The target is large ribosomal subunit protein bL27, or possibly one domain of it: MAHKKGQGASRNGRDSESKRLGLKVGAGQRVSTGSILVRQRGTKWHPAVNVGRGKDDTLFALVDGIVVMKKTDRTYVSVIPQA

The starting design is an antibody Fv, numbered sequentially along each chain: VH: QVQLQESGPGLVKPSETLSLTCTVSGGSISSGYYSWGWIRQPPGKGLEWIGSIFSSGITYYNPSLKSRVTISVDTSKNQFSLKMNSMTAADTAVYYCARPGEGYDSSGIRITLSGIGYWGQGTLVTVSS VL: QSALTQPPSVSGAPGQRVAISCTGSSANIGAVGDVHWYQQLPRTAPKLLIYGSDERPSGVPDRFSGSQSGTSASLVITGLQPEDEADYFCQSLDASLKAWVFGTGTKVTVL

Here is the predicted structure of the unmutated complex.
Amino acid sequence: MAHKKGQGASRNGRDSESKRLGLKVGAGQRVSTGSILVRQRGTKWHPAVNVGRGKDDTLFALVDGIVVMKKTDRTYVSVIPQA
Amino acid sequence: QVQLQESGPGLVKPSETLSLTCTVSGGSISSGYYSWGWIRQPPGKGLEWIGSIFSSGITYYNPSLKSRVTISVDTSKNQFSLKMNSMTAADTAVYYCARPGEGYDSSGIRITLSGIGYWGQGTLVTVSS
Amino acid sequence: QSALTQPPSVSGAPGQRVAISCTGSSANIGAVGDVHWYQQLPRTAPKLLIYGSDERPSGVPDRFSGSQSGTSASLVITGLQPEDEADYFCQSLDASLKAWVFGTGTKVTVL
Repeated sequence: MAHKKGQGASRNGRDSESKRLGLKVGAGQRVSTGSILVRQRGTKWHPAVNVGRGKDDTLFALVDGIVVMKKTDRTYVSVIPQA
Repeated sequence: QVQLQESGPGLVKPSETLSLTCTVSGGSISSGYYSWGWIRQPPGKGLEWIGSIFSSGITYYNPSLKSRVTISVDTSKNQFSLKMNSMTAADTAVYYCARPGEGYDSSGIRITLSGIGYWGQGTLVTVSS
Repeated sequence: QSALTQPPSVSGAPGQRVAISCTGSSANIGAVGDVHWYQQLPRTAPKLLIYGSDERPSGVPDRFSGSQSGTSASLVITGLQPEDEADYFCQSLDASLKAWVFGTGTKVTVL
């Protein structure tokens, strides 16, 4: 598994189901329809192209494709289909 | 602004192939990484997603129809098309072409929705001997 | 194939509140929770009414609201108006089928 930053930021001892909050995929990673991209409480990451917002603001892929992220005033997560 | 218009025959004989074309105006199929869709509605009934295509040519199909459906795109004509083989009376429906809508996030930044925001007016296709 | 169940019809007098349920499964609403609602006036194409389970596109009155919990979603119309008489459909992504699925549709009648 690729080395990831953000240790502790999503670690909240109160919520056992969400012990692994945060980004679940990396930029450039291939995902399939329905894949969870982000688990969050609130909107730290925002859905963009081909990304849906599910319950508890979970972000998920709407199509098969490659994850793309763009950070401006916030971080947008997209899935771009490949040929 | 963006408008979609279906065209094609309104009557198809059983076992024949349906061919429909959606012409896009007020915008380009090549812009925005949209999932251009086909949806149908039998008279008096609900909606069924048939499939979608990106301007790249990548397609996604409803598994229940995949064996007899082909969707294609012609970006130079700003069109995408539906071909459905082996038509039966059960395929009688209004056929719509469609594109995702637009919305805004809490900061006013425009986003593409996962929901359908642009629909053609629909074209009735009747399958009859 | 539709996987989402809606009541066939609901009715109310002007000014009343009506609610439309949309019942799905763990493969669709329960998995992704991104439910859209469409209003279809007679002999017209559907129009996006609610997206993302609870958001309104520009131009949709605030008397329309949506919610989602578990494997189900709900559309509520408060202050019912004569122009709200239409068919209403929900939609969700089904992650197992990798397909968009629609609800069976609900006719709203304004008395």

Every structure here is a model, and whether an edit strengthens, weakens or maintains binding is computed rather than measured.

The first mutant combines heavy-chain Y33I, Y60D and I109L with light-chain D54E. Heavy-chain Tyr33 rests against target Ile80, Tyr60 meets Val63 and hydrogen-bonds to the Asp64 backbone, and Ile109 lies on Tyr76; light-chain Asp54 forms a salt bridge with Arg53. This mutant is predicted to engage the target far less strongly than the starting design. It has no reliable pose, though an acid at position 60 could plausibly repel target Asp64.

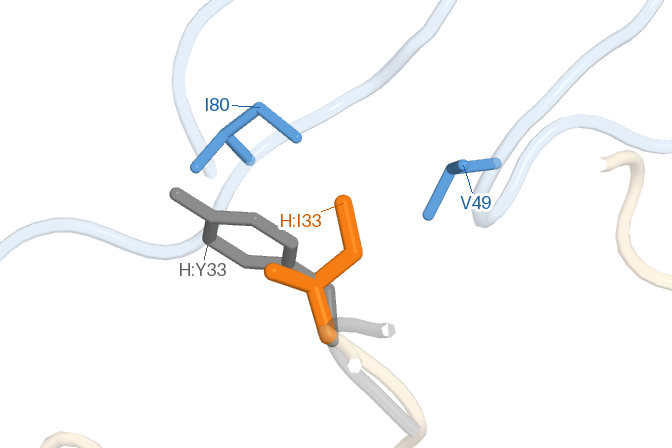
Heavy-chain Y33I near target Val49 and Ile80, with the old side chain gray, the new one orange and target residues blue. Here and below, any dashes link polar atoms that lie close in one sampled model; the text counts only contacts that most of the models share.

Heavy-chain D105Q comes with light-chain D34N and K98S. Asp105 bonds to target Arg74 and Tyr76, Asp34 touches Phe60, and Lys98 meets Thr33 and pairs with Asp64. Engineered into the starting design, these edits greatly loosen predicted binding. The placement is uncertain, but neutral replacements cannot keep the salt bridges, which may explain the loss.

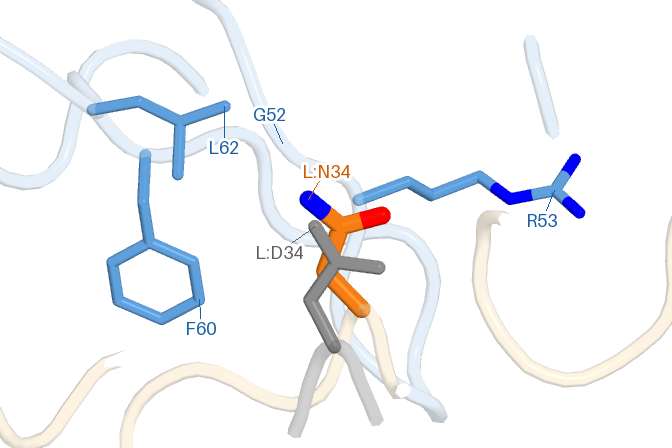
Light-chain D34N beside target Gly52, Arg53, Phe60 and Leu62.

Light-chain V32E alone replaces a valine that sits against target Phe60. Modelled engagement wanes sharply, and no dependable pose emerges. A carboxylate is costly to strip of water, so it probably suits this aromatic surface poorly.

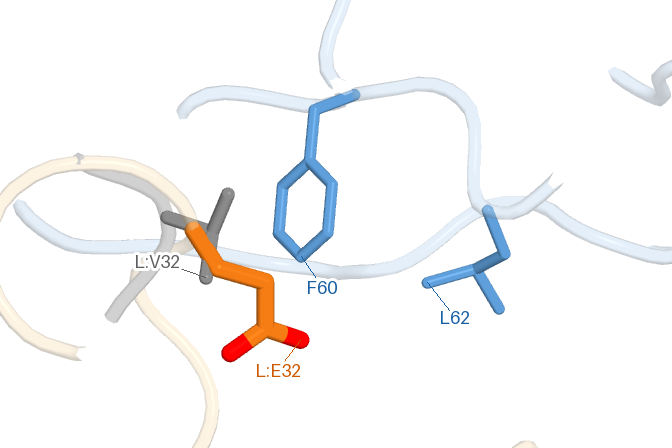
Light-chain V32E, overlaid on the starting pose, with target Phe60 and Leu62.

Heavy-chain I109R joins light-chain G30W, V32F and A95L. Ile109 contacts target Tyr76 and Val32 contacts Phe60, while Gly30 grazes Lys55 and Ala95 brushes Thr33 and Gly34. In silico, affinity declines steeply relative to the starting design. Every replacement is larger, so crowding is possible, but without a trustworthy pose no single edit can be blamed.

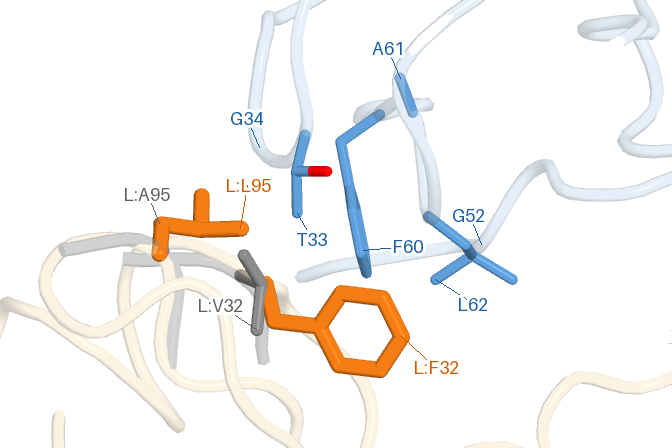
Light-chain V32F and A95L, overlaid on the starting pose, near target Thr33, Gly34, Phe60 and Leu62.

The next mutant carries heavy-chain S114G with light-chain G33D and D34P. Ser114 lightly touches target Leu62, Gly33 skims Arg53 through Lys55, and Asp34 meets Phe60. It is expected to engage the target less strongly than the starting design. Its contacts are unresolved; removing a glycine and adding a proline may distort light-chain CDR1.

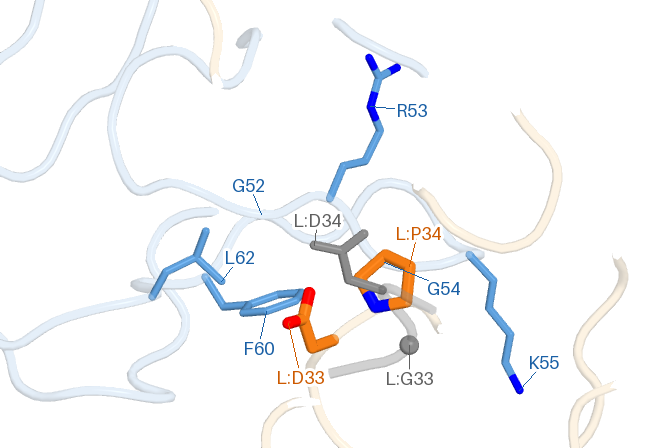
Light-chain D34P and G33D near target Gly52 through Lys55, Phe60 and Leu62.

Light-chain G30E, by itself, changes the glycine at the edge of target Lys55. The edit greatly loosens computed binding and leaves the pose in doubt. A nearby lysine is evidently no guarantee that an acid will help. The loop may need a backbone shape or close approach that only glycine allows.

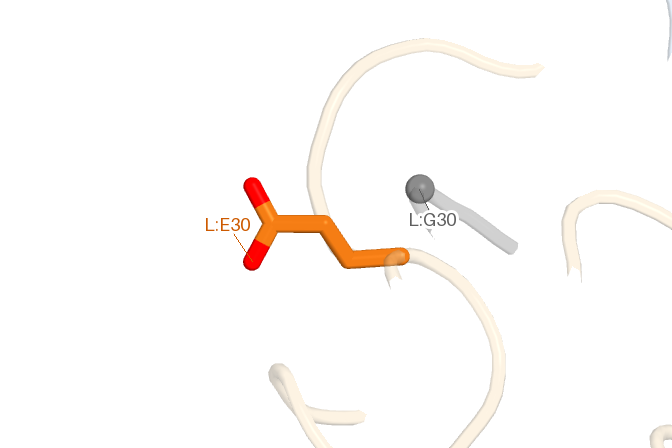
Light-chain G30E, with no target residue near enough to be drawn.

Light-chain V32D, L93Y, K98S and W100L are tried together. Val32, Leu93 and Trp100 cover target Phe60 and Leu62 between them, and Lys98 reaches Thr33 and Asp64. Predicted engagement wanes. No pose is well supported, but the mutant again offers an acid to Phe60 while reshaping the surrounding hydrophobic cover, a likely handicap.

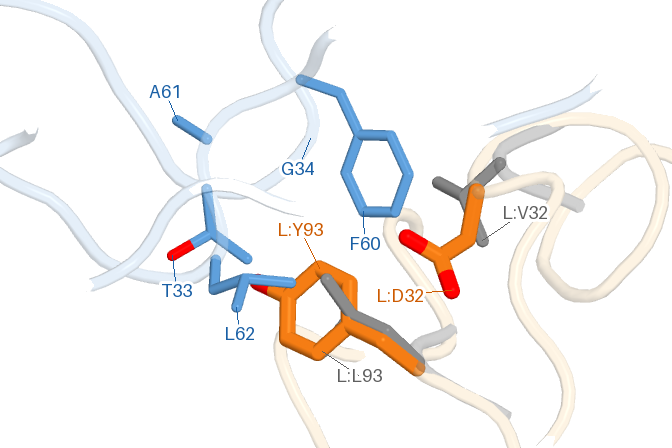
Light-chain V32D and L93Y, overlaid on the starting pose, near target Thr33, Phe60 and Leu62.

Heavy-chain S107Y enlarges a CDR3 serine that only brushes target Asp73 and Arg74. Computed affinity is about on par with the starting design. The tyrosine hydrogen-bonds to target Thr43 and leans on His46 and Arg74, and heavy-chain Tyr33 gains Val49. However, heavy-chain Asp105 loses its bond to Tyr76, and light-chain Gly52 and Asp54 release Arg53. Gains and losses seem to cancel, and the edit is not kept.

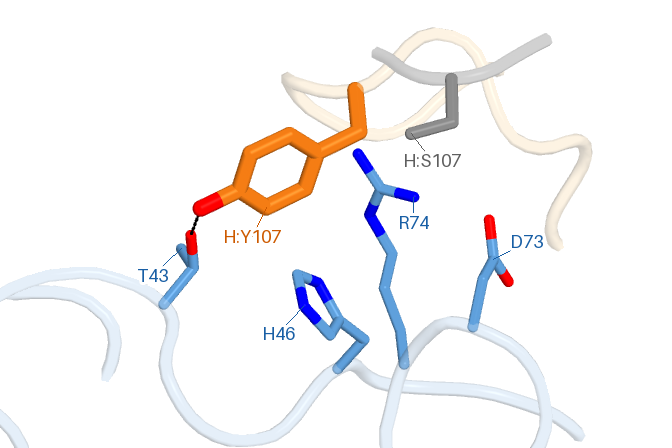
Heavy-chain S107Y among target Thr43, His46, Asp73 and Arg74.

Heavy-chain Y60G accompanies light-chain G30E, G33Y and K98L. Tyr60 contacts target Val63 and Asp64, the glycines border the Arg53 to Lys55 stretch, and Lys98 meets Thr33 and Asp64. The mutant is predicted to engage far less strongly than the starting design, with no settled pose. G30E is damaging alone and might suffice, although the side chains holding Asp64 also disappear.

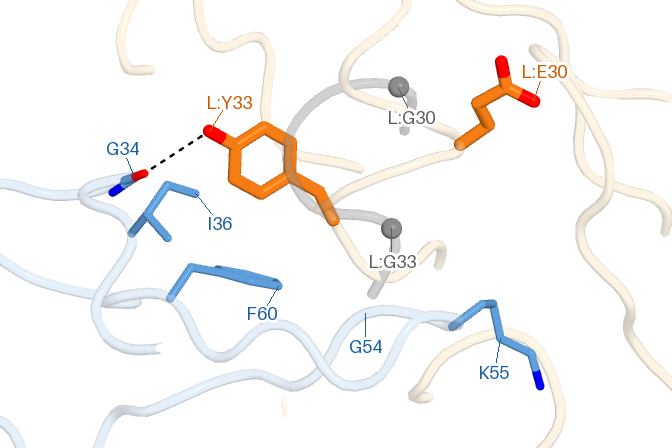
Light-chain G33Y and G30E near target Gly34, Ile36, Gly54, Lys55 and Phe60.

Heavy-chain Y33F, S55Q and G103S are combined with light-chain V32D. Tyr33 touches target Ile80 and Val32 touches Phe60, whereas Ser55 and Gly103 have no lasting partner. These edits loosen modelled binding severely. The pose is unreliable; the acid at light-chain position 32 is a suspect, though it is not isolated here.

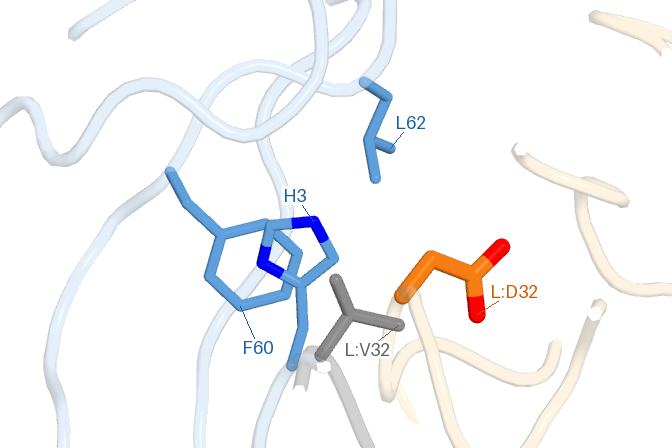
Light-chain V32D with target His3, Phe60 and Leu62.

Light-chain V32D also appears with heavy-chain F54S, I109V and T112K. Besides Val32 on target Phe60, this affects Phe54 on Asn50, Val63 and Pro81, Ile109 on Tyr76, and Thr112 at the fringe of Ala48. Expected engagement wanes sharply. No new contacts can be assigned, but the loss of nonpolar surface at several sites is a reasonable explanation.

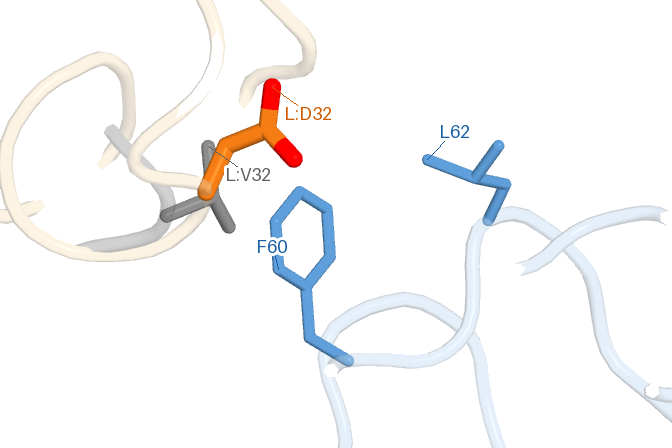
Light-chain V32D, overlaid on the starting pose, beside target Phe60 and Leu62.

Light-chain L93I swaps the leucine against target Phe60 and Leu62 for its isomer. In silico, affinity declines relative to the starting design, and the pose is uncertain. Isoleucine is similarly hydrophobic but branches closer to the backbone, so shape probably matters here.

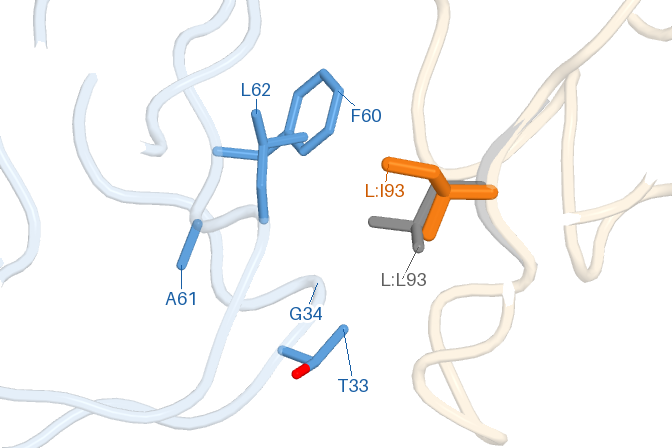
Light-chain L93I, overlaid on the starting pose, near target Thr33, Gly34, Phe60 and Leu62.

Heavy-chain S106D and S107E come with light-chain V32Y. Both serines graze target Arg74, Ser107 also nears Asp73, and Val32 sits on Phe60. The mutant is predicted to engage far more strongly than the starting design and becomes the best design so far, with all three edits carried forward.

Asp106 and Glu107 form salt bridges with target Arg74, and Glu107 hydrogen-bonds to Thr72 and Tyr76 despite the like charge of Asp73 nearby. Light-chain Tyr32 spreads over Gly34, Ile36 and Phe60, hydrogen-bonds to the Gly34 backbone and pairs main chains with Lys55. Heavy-chain Thr112 gains bonds to the Ala48 and Asn50 backbones, while light-chain Gly52 and Asp54 let go of Arg53 and Lys98 leaves Thr33. Charge complementarity and a ring anchored by its hydroxyl may both help, but their shares cannot be separated.

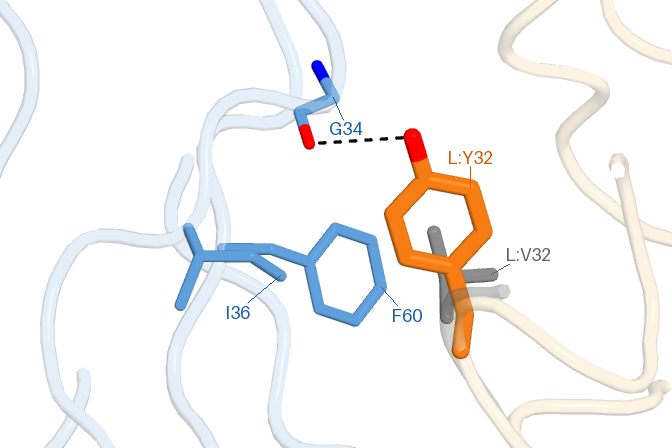
Light-chain V32Y with target Gly34, Ile36 and Phe60.

Heavy-chain Y60L, T112R and L113Q follow. Tyr60 holds target Val63 and Asp64, Thr112 lies along Ala48 to Asn50, and Leu113 skims Leu62. Engineered into the best design so far, they greatly loosen predicted binding. Leu60 keeps only Val63, Gln113 bonds to Asn50, and heavy-chain Ser114 leaves Leu62. Arg112 reaches the Arg53 backbone but sits near its positive charge. The new hydrogen bonds apparently cannot replace the old ones.

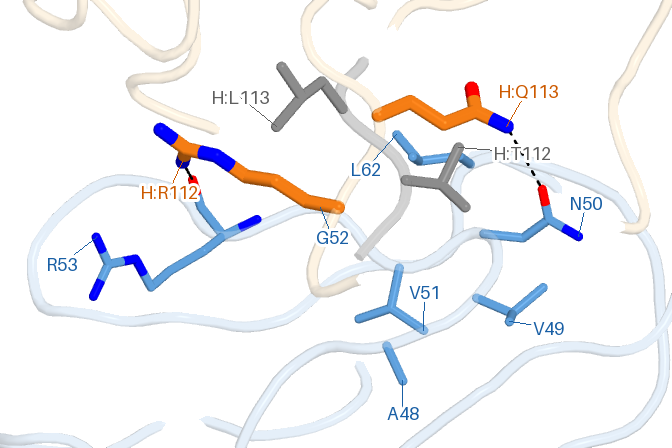
Heavy-chain T112R and L113Q near target Ala48 through Arg53 and Leu62.

Heavy-chain Y60L and T112N are paired with light-chain G30W. Tyr60 and Thr112 have the contacts just described, and the Gly30 backbone now bonds to target Lys55. Computed engagement wanes sharply. The pose shifts: Trp30 finds Phe60, but Leu60 hardly reaches Val63, Asn112 has no stable partner, and heavy-chain Asp105 loses Arg74 and Tyr76. Those backbone bonds may help keep the whole interface aligned.

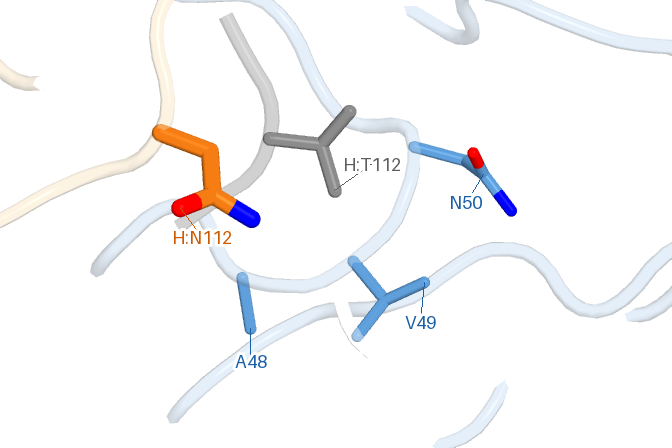
Heavy-chain T112N beside target Ala48, Val49 and Asn50.

Heavy-chain F54V alone shrinks a CDR2 residue lying against target Asn50, Val63 and Pro81. In silico, affinity improves over the best design so far, and the edit is kept. Valine retains Val63 and Pro81 but gives up Asn50, while heavy-chain Thr112 gains Leu62. A compact nonpolar side chain may let neighboring loops seat more closely.

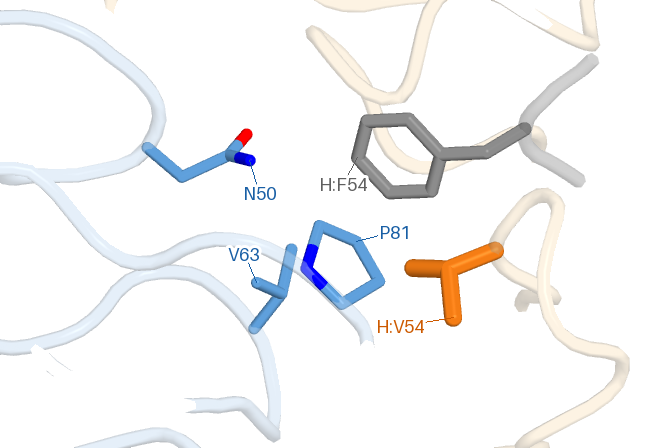
Heavy-chain F54V with target Asn50, Val63 and Pro81.

Heavy-chain S35L, I58L and G117A join light-chain D34Y. Ser35 brushes target Asn50 and Val63, Ile58 now touches Asp64, Gly117 has no regular contact, and Asp34 meets Phe60. The mutant is expected to engage more strongly than the best design so far, and all four edits are retained. Leu35 settles on Val63, Leu58 meets Ala83, Ala117 stays uninvolved, and heavy-chain Ile109 gains Lys70. Tyr34 spans Gly52, Arg53, Phe60 and Leu62. Fuller coverage of nonpolar surface is the likely benefit, though no edit is tested separately.

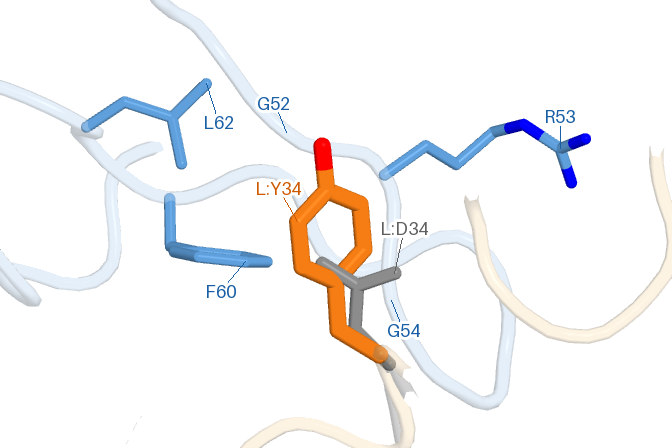
Light-chain D34Y across target Gly52 through Gly54, Phe60 and Leu62.

Heavy-chain I111T is combined with light-chain Y32H and Y34G. Ile111 grazes target Pro47 and Ala48, Tyr32 holds Gly34, Lys55 and Phe60, and Tyr34 covers Gly52, Arg53, Phe60 and Leu62. The edits greatly loosen modelled binding relative to the best design so far. Thr111 remains peripheral, His32 and Gly34 make only glancing contacts, and light-chain Gly30 loses Lys55. Heavy-chain Leu58 gains Pro81 and Gln82, and light-chain Leu93 gains Thr33, but uncovering Phe60 probably outweighs this.

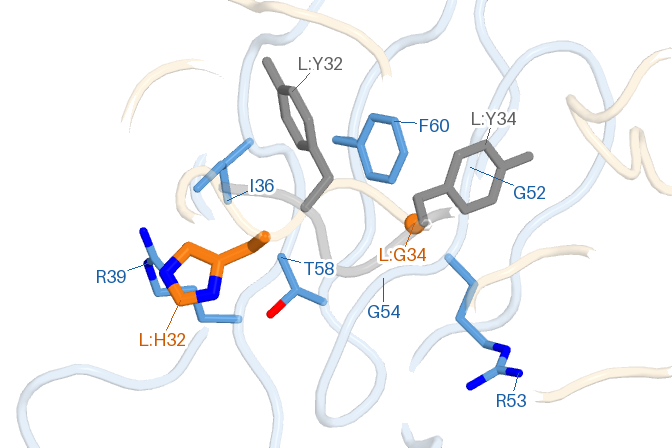
Light-chain Y32H and Y34G near target Ile36, Arg53, Gly54, Thr58 and Phe60.

The best design overall carries heavy-chain S35L, F54V, I58L, S106D, S107E and G117A with light-chain V32Y and D34Y. It has a confidently modelled interface and is predicted to bind far better than the starting design: VH: QVQLQESGPGLVKPSETLSLTCTVSGGSISSGYYLWGWIRQPPGKGLEWIGSIVSSGLTYYNPSLKSRVTISVDTSKNQFSLKMNSMTAADTAVYYCARPGEGYDDEGIRITLSGIAYWGQGTLVTVSS VL: QSALTQPPSVSGAPGQRVAISCTGSSANIGAYGYVHWYQQLPRTAPKLLIYGSDERPSGVPDRFSGSQSGTSASLVITGLQPEDEADYFCQSLDASLKAWVFGTGTKVTVL

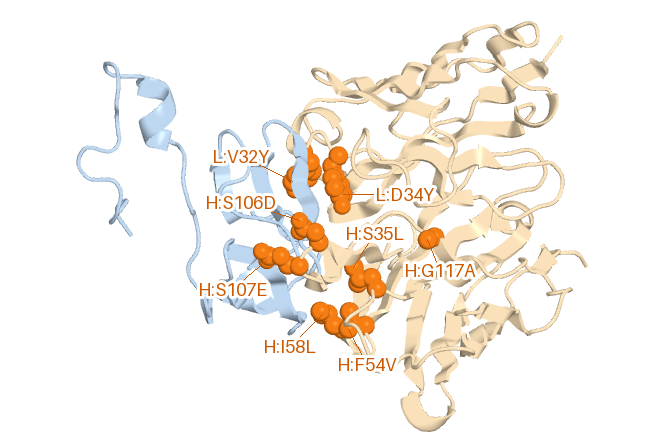
The final complex, with the target pale blue, the binder pale orange and side chains that differ from the start as orange spheres.

The predictions favor broad aromatic cover over target Phe60 and Leu62, supplied by light-chain Tyr32, Tyr34 and Trp100. Around target Arg74 they favor acids at heavy-chain positions 105 to 107, with Ile109 against Lys70 and Tyr76. Light-chain Glu55 supplies another acid for target Arg53. The surface around target Val63, Ile80, Pro81 and Ala83 suits heavy-chain Tyr33 and the aliphatic Leu35, Val54 and Leu58, with valine preferred to phenylalanine at 54.

The models also favor keeping the hydrogen bonds of heavy-chain Tyr60 to the target's Asp64 backbone and Thr112 to Ala48 and Asn50, although these positions are only edited in combination. The single edits argue against glutamate at light-chain position 30 or 32 and isoleucine at 93. The combined edits suggest avoiding a positive charge near target Arg53 and any shrinking of the tyrosines over Phe60.